# Side chains at a nanobody's interface with ALG13

A loop methionine, flexible and oily, marks the site studied here on the UDP-N-acetylglucosamine transferase subunit ALG13 from Alphaproteobacteria. The binder is a nanobody. All structures and binding effects described here are computed, not measured.

Target sequence: MILLTVGTQLPFDRLVQIMDTIAPDLSETIFAQIGHGQYIPRNFEFCRMALPEELAEKFASASRIVSHAGTGSVLTARRYHKPIILFPRRASLGEHRNDHQLATCQQLDGAPGLSVAYDETELRDLLRTDLAAIATEPTSIGAGSKLGRGIANYIRRIDNDEH

Starting nanobody: EVQLLESGGGLVQPGGSLRLSCAASGFTVSDYLMSWVRQAPGKGPEWVSGIEAGSDNTYYARSVEGRFTISRDNSKNTLYLQMNSLRAEDTAVYYCAKDDDGFFLDDLDLYDHRGQGTLVTVSS

Modelled complex:
Amino acid sequence: MILLTVGTQLPFDRLVQIMDTIAPDLSETIFAQIGHGQYIPRNFEFCRMALPEELAEKFASASRIVSHAGTGSVLTARRYHKPIILFPRRASLGEHRNDHQLATCQQLDGAPGLSVAYDETELRDLLRTDLAAIATEPTSIGAGSKLGRGIANYIRRIDNDEH
Amino acid sequence: EVQLLESGGGLVQPGGSLRLSCAASGFTVSDYLMSWVRQAPGKGPEWVSGIEAGSDNTYYARSVEGRFTISRDNSKNTLYLQMNSLRAEDTAVYYCAKDDDGFFLDDLDLYDHRGQGTLVTVSS
């Protein structure tokens, strides 16, 4: 099962809609946490808000995570040793007040177990080419690791510099 | 600079009540998902309650539901936690936390910003 998360603070209808378009072509099911966006997916089950226990269950059962580029998403995926595909919000599209998520993706791209997609074509390619043939890296470092703390500190620095 | 200052903790008897406050500066509280997270002595952190950005939708851990109420006053840029029917197991340091990701997280190290905490002791 693929877990799609967009957080609950800001809508991310573009990502939900892209995943809804891709879903019929996938052999895996999707479960999505979609927040308060207006787009209602047709091809997968969703919730708007997940409590910590519900979120933990979804991360534990997922084979792969697709998410906005948030600190919590990245570090939680690493805690559960799950590969993650980040899809950043764009300020030019009104999805965020700034381009923090784009900067996060640029810094984190190439890290073990972490991929970045900037549009539907890239996201489709990452999802289709890896689903049956490529073993995920089981060596993703846990959330309490030196690398995980470094990622968190970097994201906090970017947030502070932009305010 | 983002700052969060918790206050209102203290010693209270079982069955008593306290109201915690979290004064925020450097950001607008109503623009973000806000949480209360507690950490009992020698224990891991536990998410207690959260309130959504831009709405008054509130959420509670099962352990406090029906006893605690989260709220905010946007004119004072302040978050509150009203704690009623307090029990010994509610003894903890209570932290106010700002979350940019929109997740209710139970690990203080995963929050971008949190206060120094306020101690609540429930004891006879």

Numbering is sequential along each chain, with no antibody scheme. That methionine is target M49, and binder E52, Y59 and F104 initially rest against it. The binder's CDR3 loop also reaches target T8, G70 to S73, and R79. Each variant is compared with the parent sequence, meaning the best design so far.

## L to I at position 33

How does the variant with L to I at position 33 compare with the parent sequence in affinity?

It is predicted to match closely, so the parent stays. In CDR1, L33 only grazes target T8 and Q9, while isoleucine packs against both. The closer fit of this similarly sized side chain brings no evident benefit.

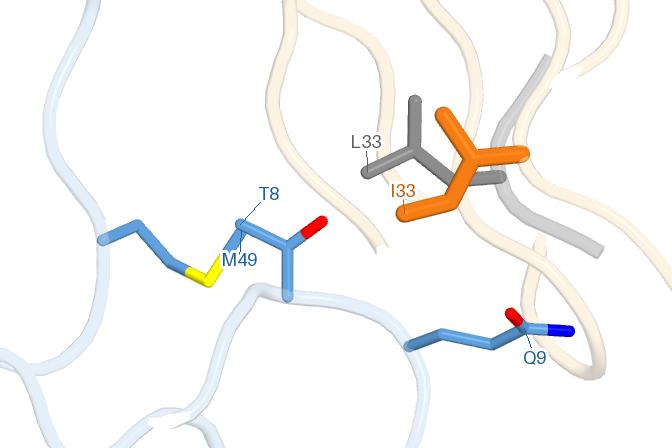
L to I at position 33, with the old side chain gray, the new orange, and target T8, Q9 and M49 blue. Throughout, dashed lines are the polar contacts of just the one model drawn; a bond that most other predictions lack is treated as absent in the text.

## Y to Q at position 111 and D to W at position 112

Would Y to Q at position 111 with D to W at position 112 be expected to raise or lower binding?

Lower it, most likely, and neither is kept. In the parent's CDR3, the Y111 backbone hydrogen-bonds to target R156, and D112 lies near the like-charged target D159. The variant cannot be placed reliably, and neither substitution can be singled out.

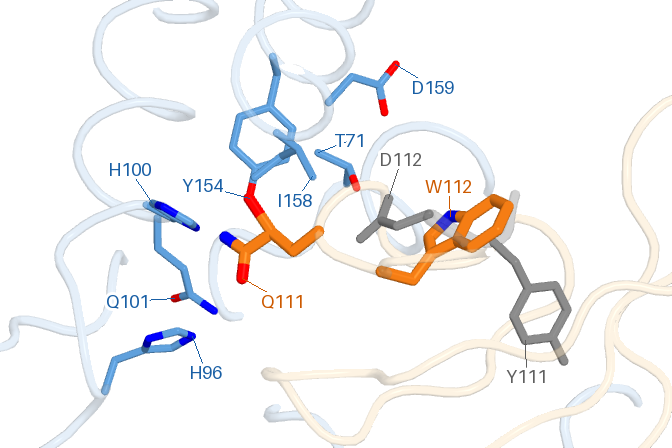
Y to Q at position 111 and D to W at position 112, with target T71, Y154 and D159.

## D to N at position 106

Should I prioritize D to N at position 106?

Yes, predicted binding rises, and N106 is carried forward. D106, in CDR3, brushes target P52 and R79, whereas the neutral asparagine brushes only P52. The benefit may be indirect: binder L33 and D101 gain backbone hydrogen bonds to target Q9 and T8 respectively, and binder F103 now meets target Q33.

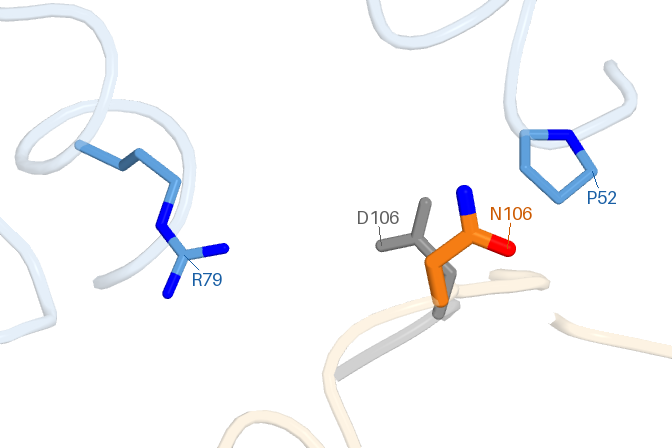
D to N at position 106, with target P52 and R79.

## F to I at position 104

Is my colleague right that F to I at position 104 weakens binding?

Yes, the predicted loss is large, so F104 stays. Its ring extends from CDR3 onto target M49, L51 and P52, while the isoleucine variant finds no dependable binding position. Being hydrophobic is apparently not enough for this patch.

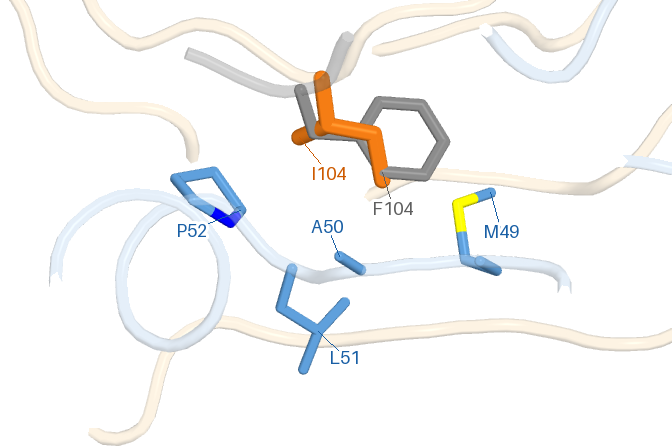
F to I at position 104, with target M49, L51 and P52.

## V to L at position 29 and L to F at position 33

How does V to L at position 29 with L to F at position 33 compare with the parent sequence?

It falls far short in predicted affinity and is dropped. Within CDR1, V29 has no consistent target contact, while the L33 backbone hydrogen-bonds to target Q9. Both substitutions add bulk, but the variant's placement is uncertain, and this pairing cannot separate their effects.

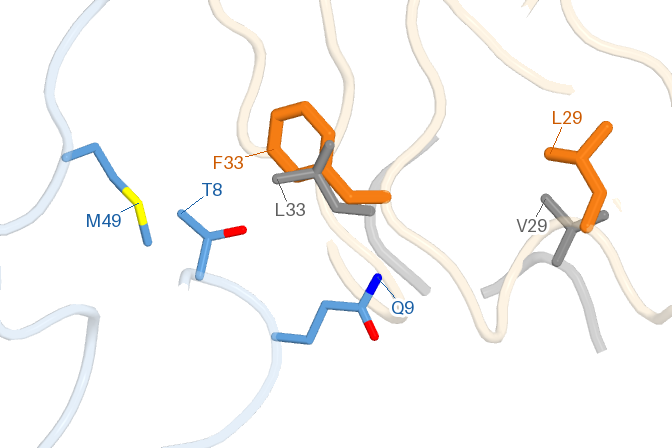
V to L at position 29 and L to F at position 33, with target T8, Q9 and M49.

## N to L at position 57

Would N to L at position 57 raise or lower binding?

Neither, by prediction, and the parent stays. N57, in CDR2, makes no lasting contact, and leucine just reaches target H36. The backbone bonds from binder L33 and D101 to target Q9 and T8 disappear without an evident net cost.

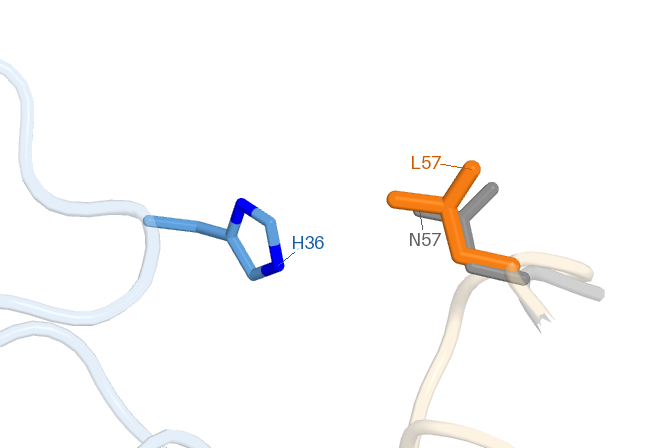
N to L at position 57, with target H36.

## G to K at position 102

Is G to K at position 102 worth prioritizing?

No, predicted binding falls sharply, and glycine is retained. The G102 backbone, in CDR3, hydrogen-bonds to target T8, and with lysine no reliable complex emerges. The loop may need glycine's flexibility or lack room for a long, charged side chain.

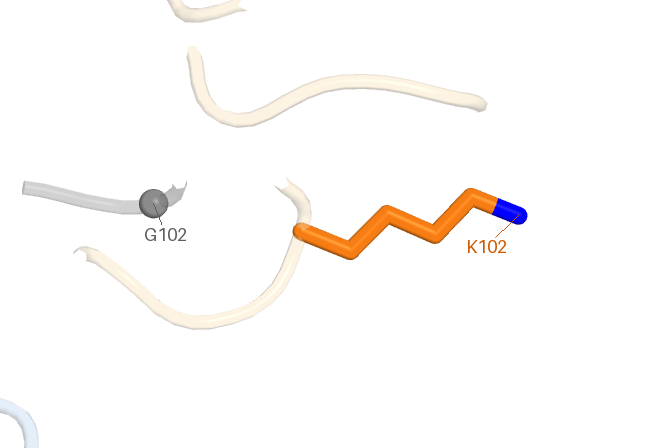
G to K at position 102, with the old binder laid onto the new pose and no target residue near enough to draw.

## L to F at position 33

Does L to F at position 33 alone weaken binding, as my colleague thinks?

Yes, predicted binding is far weaker, so L33 stays. The parent's backbone bond to target Q9 gives way to an unresolved interface. This substitution is therefore damaging without the one at position 29. Since isoleucine is tolerated in an earlier parent, the ring is probably too bulky.

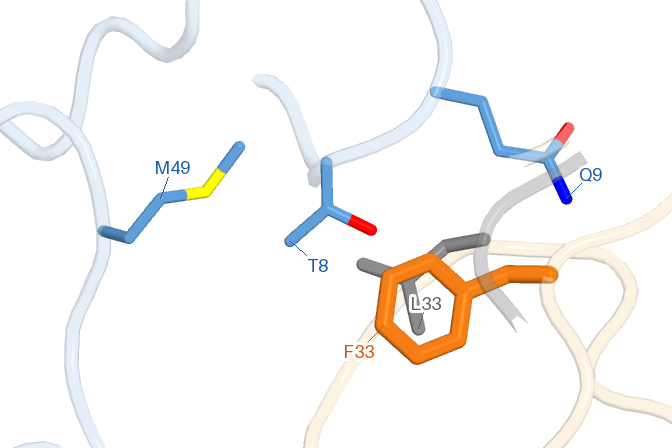
L to F at position 33, with target T8, Q9 and M49.

## F to L at position 104

How does F to L at position 104 compare with the parent sequence?

It outperforms the parent in predicted affinity and replaces it. Leucine covers target M49, L51 and P52 as phenylalanine does, and binder D112 no longer sits close to the like-charged target D159. Given the isoleucine result, shape probably matters: leucine, like phenylalanine, branches farther from the backbone.

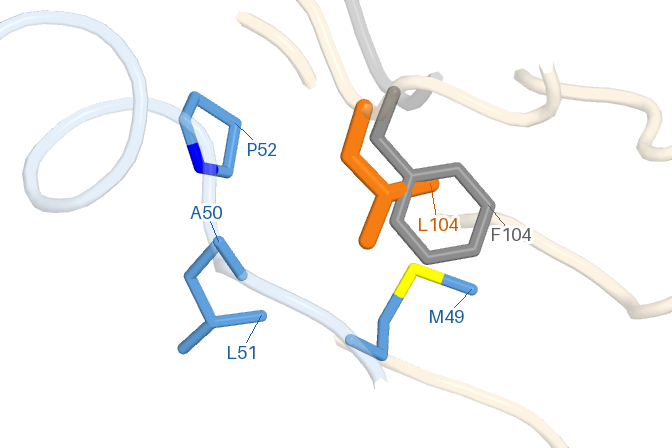
F to L at position 104, with target M49, L51 and P52.

## N to F at position 106

Would N to F at position 106 be expected to strengthen or weaken binding?

Weaken it greatly, the prediction says, so N106 remains. Asparagine only skims target P52, and the phenylalanine variant has no trustworthy placement. So light a contact does not explain the loss, though a large ring might disturb CDR3.

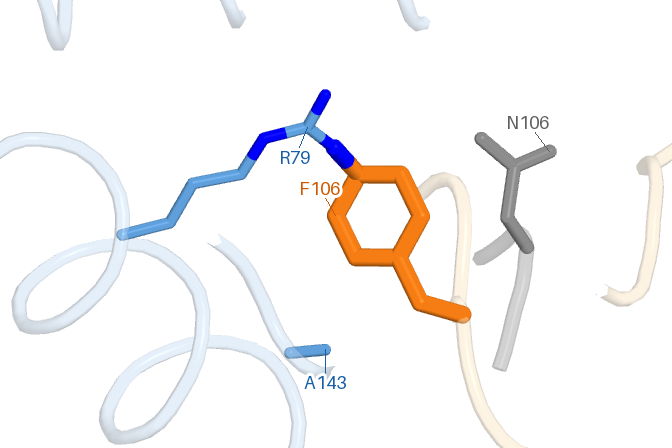
N to F at position 106, with the old binder laid onto the new pose, beside target R79 and A143.

## E to Y at position 52

Should E to Y at position 52 be among the binders I make first?

No, modelled binding falls, and E52 stays. This CDR2 glutamate hydrogen-bonds to target H36 and lies against H36 and M49. Tyrosine keeps that packing and extends it to target T8, but bonds to the T8 backbone instead of H36. Binder D101 also loses a hydrogen bond to target S73, so the new bond seems a poor trade.

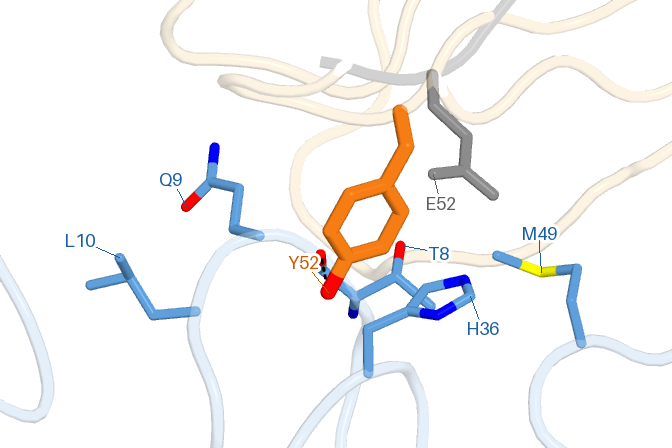
E to Y at position 52, with target T8, H36 and M49.

## D to N at position 99 and F to L at position 103

My colleague expects poorer binding from D to N at position 99 with F to L at position 103. Do you agree?

No, predicted binding is far stronger, and both CDR3 substitutions enter the parent sequence. D99 grazes target Q9 and G72, and N99 only Q9. F103 contacts target T5, L55, F59, G72 and S73, of which leucine keeps L55 and G72. Binder L110 gains packing against target R79, although binder D112 again nears target D159. Shedding a charge or easing the fit could help, but neither substitution is tested alone.

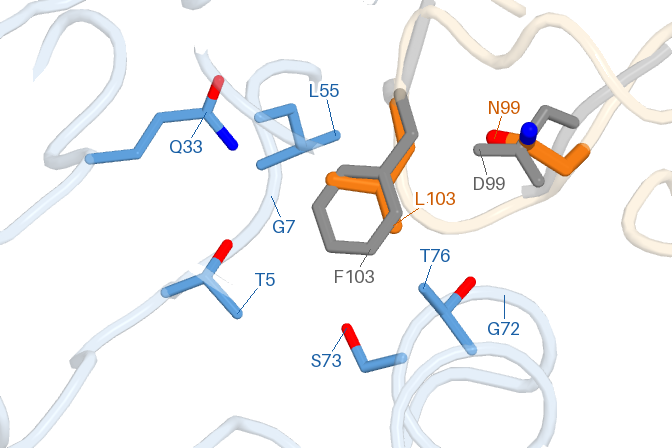
D to N at position 99 and F to L at position 103, with target T5, L55, G72 and S73.

## D to G at position 101

How does D to G at position 101 fare against the parent sequence?

It falls short in computed affinity, so D101 stays. This CDR3 aspartate hydrogen-bonds to target H68 and S73 and to the backbone of T71, G72 and S73, a natural cradle for a carboxylate. Glycine makes only glancing contacts, and binder L33 and G102 lose their backbone bonds to target Q9 and T8. New contacts with target Q33 and F59 apparently cannot compensate.

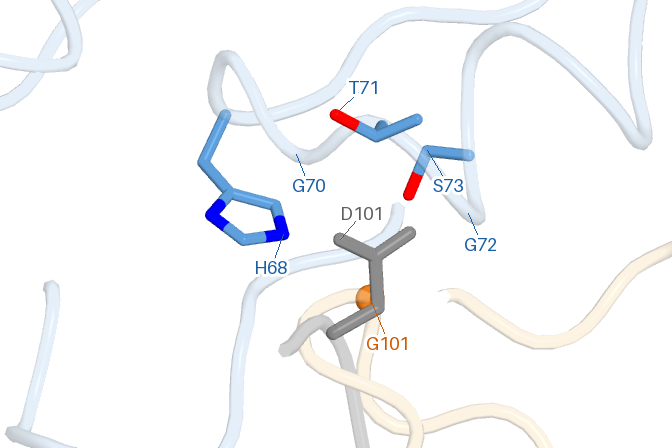
D to G at position 101, with target H68 and G70 to S73.

## D to Y at position 107

Would D to Y at position 107 raise or lower binding?

The prediction is lower, so D107 is retained. This CDR3 aspartate forms a salt bridge with target R79, whereas tyrosine merely leans on it. Binder Y32, L110 and D112 also lose packing against target Q9, R79 and T71 respectively. The arginine appears to prefer an opposite charge here.

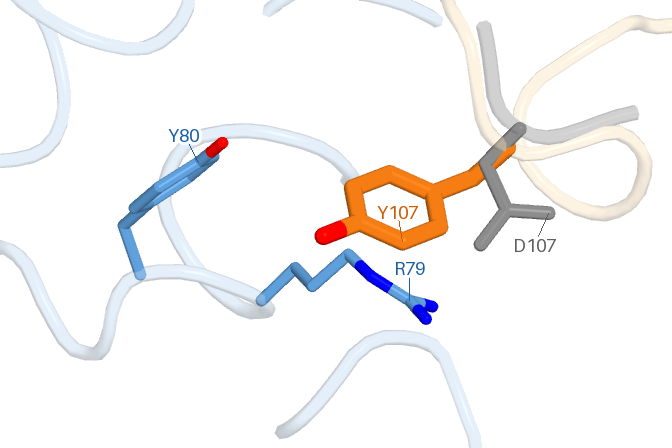
D to Y at position 107, with target R79 and Y80.

## L to S at position 105

Should I give priority to L to S at position 105?

No, expected binding falls, and L105 stays. This CDR3 leucine lightly touches target P52, L55 and T76, while serine reaches only P52. Binder D101 loses its backbone bond to target T8, and binder L110 its packing against target T76 and R79, suggesting that leucine braces the loop.

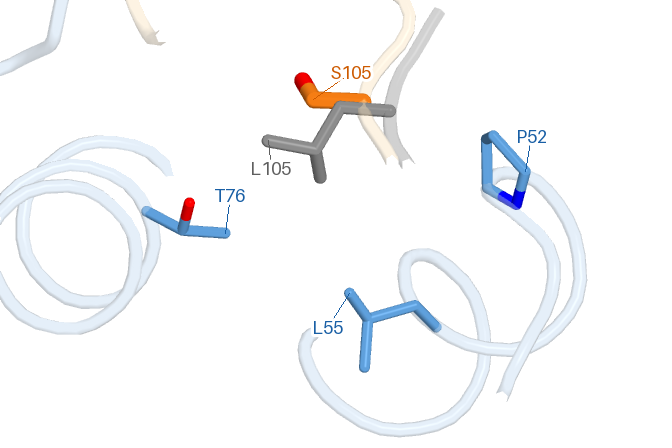
L to S at position 105, with target P52, L55 and T76.

## What does this target want from a binder?

The best design, predicted to bind far better than the start, carries D to N at positions 99 and 106 and F to L at positions 103 and 104.

Final nanobody: EVQLLESGGGLVQPGGSLRLSCAASGFTVSDYLMSWVRQAPGKGPEWVSGIEAGSDNTYYARSVEGRFTISRDNSKNTLYLQMNSLRAEDTAVYYCAKNDDGLLLNDLDLYDHRGQGTLVTVSS

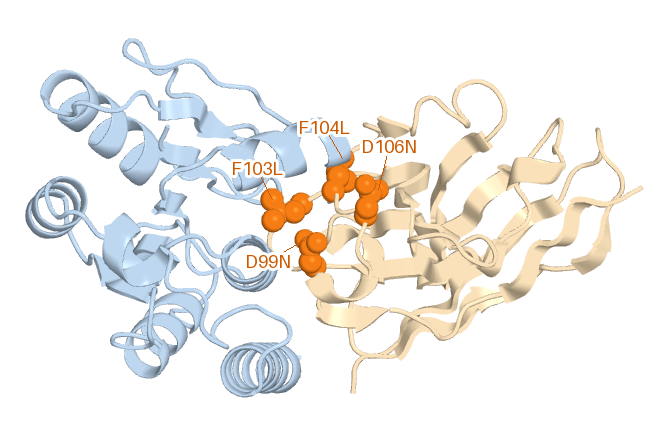
The whole final complex, with the target pale blue, the binder pale orange and the side chains that differ from the start as orange spheres.

The predictions favor an interface carried mainly by CDR3, with acidic side chains where they have specific partners: binder D101 at target H68 and T71 to S73, binder D107 at target R79, and CDR2's E52 at target H36. At the lightly contacting binder positions 106 and 99 they favor neutral asparagine, though N99 is supported only together with L103.

For the nonpolar surfaces they favor leucine, with binder L104 on target M49, L51 and P52, binder L103 on target L55 and G72, and binder L105 apparently supporting the loop. Binder position 102 is best left as glycine, and position 33 accepts leucine or isoleucine.

They argue against phenylalanine at binder position 33 or 106, lysine at 102, isoleucine at 104, serine at 105, glutamine at 111 combined with tryptophan at 112, and giving up the acids at 52, 101 or 107.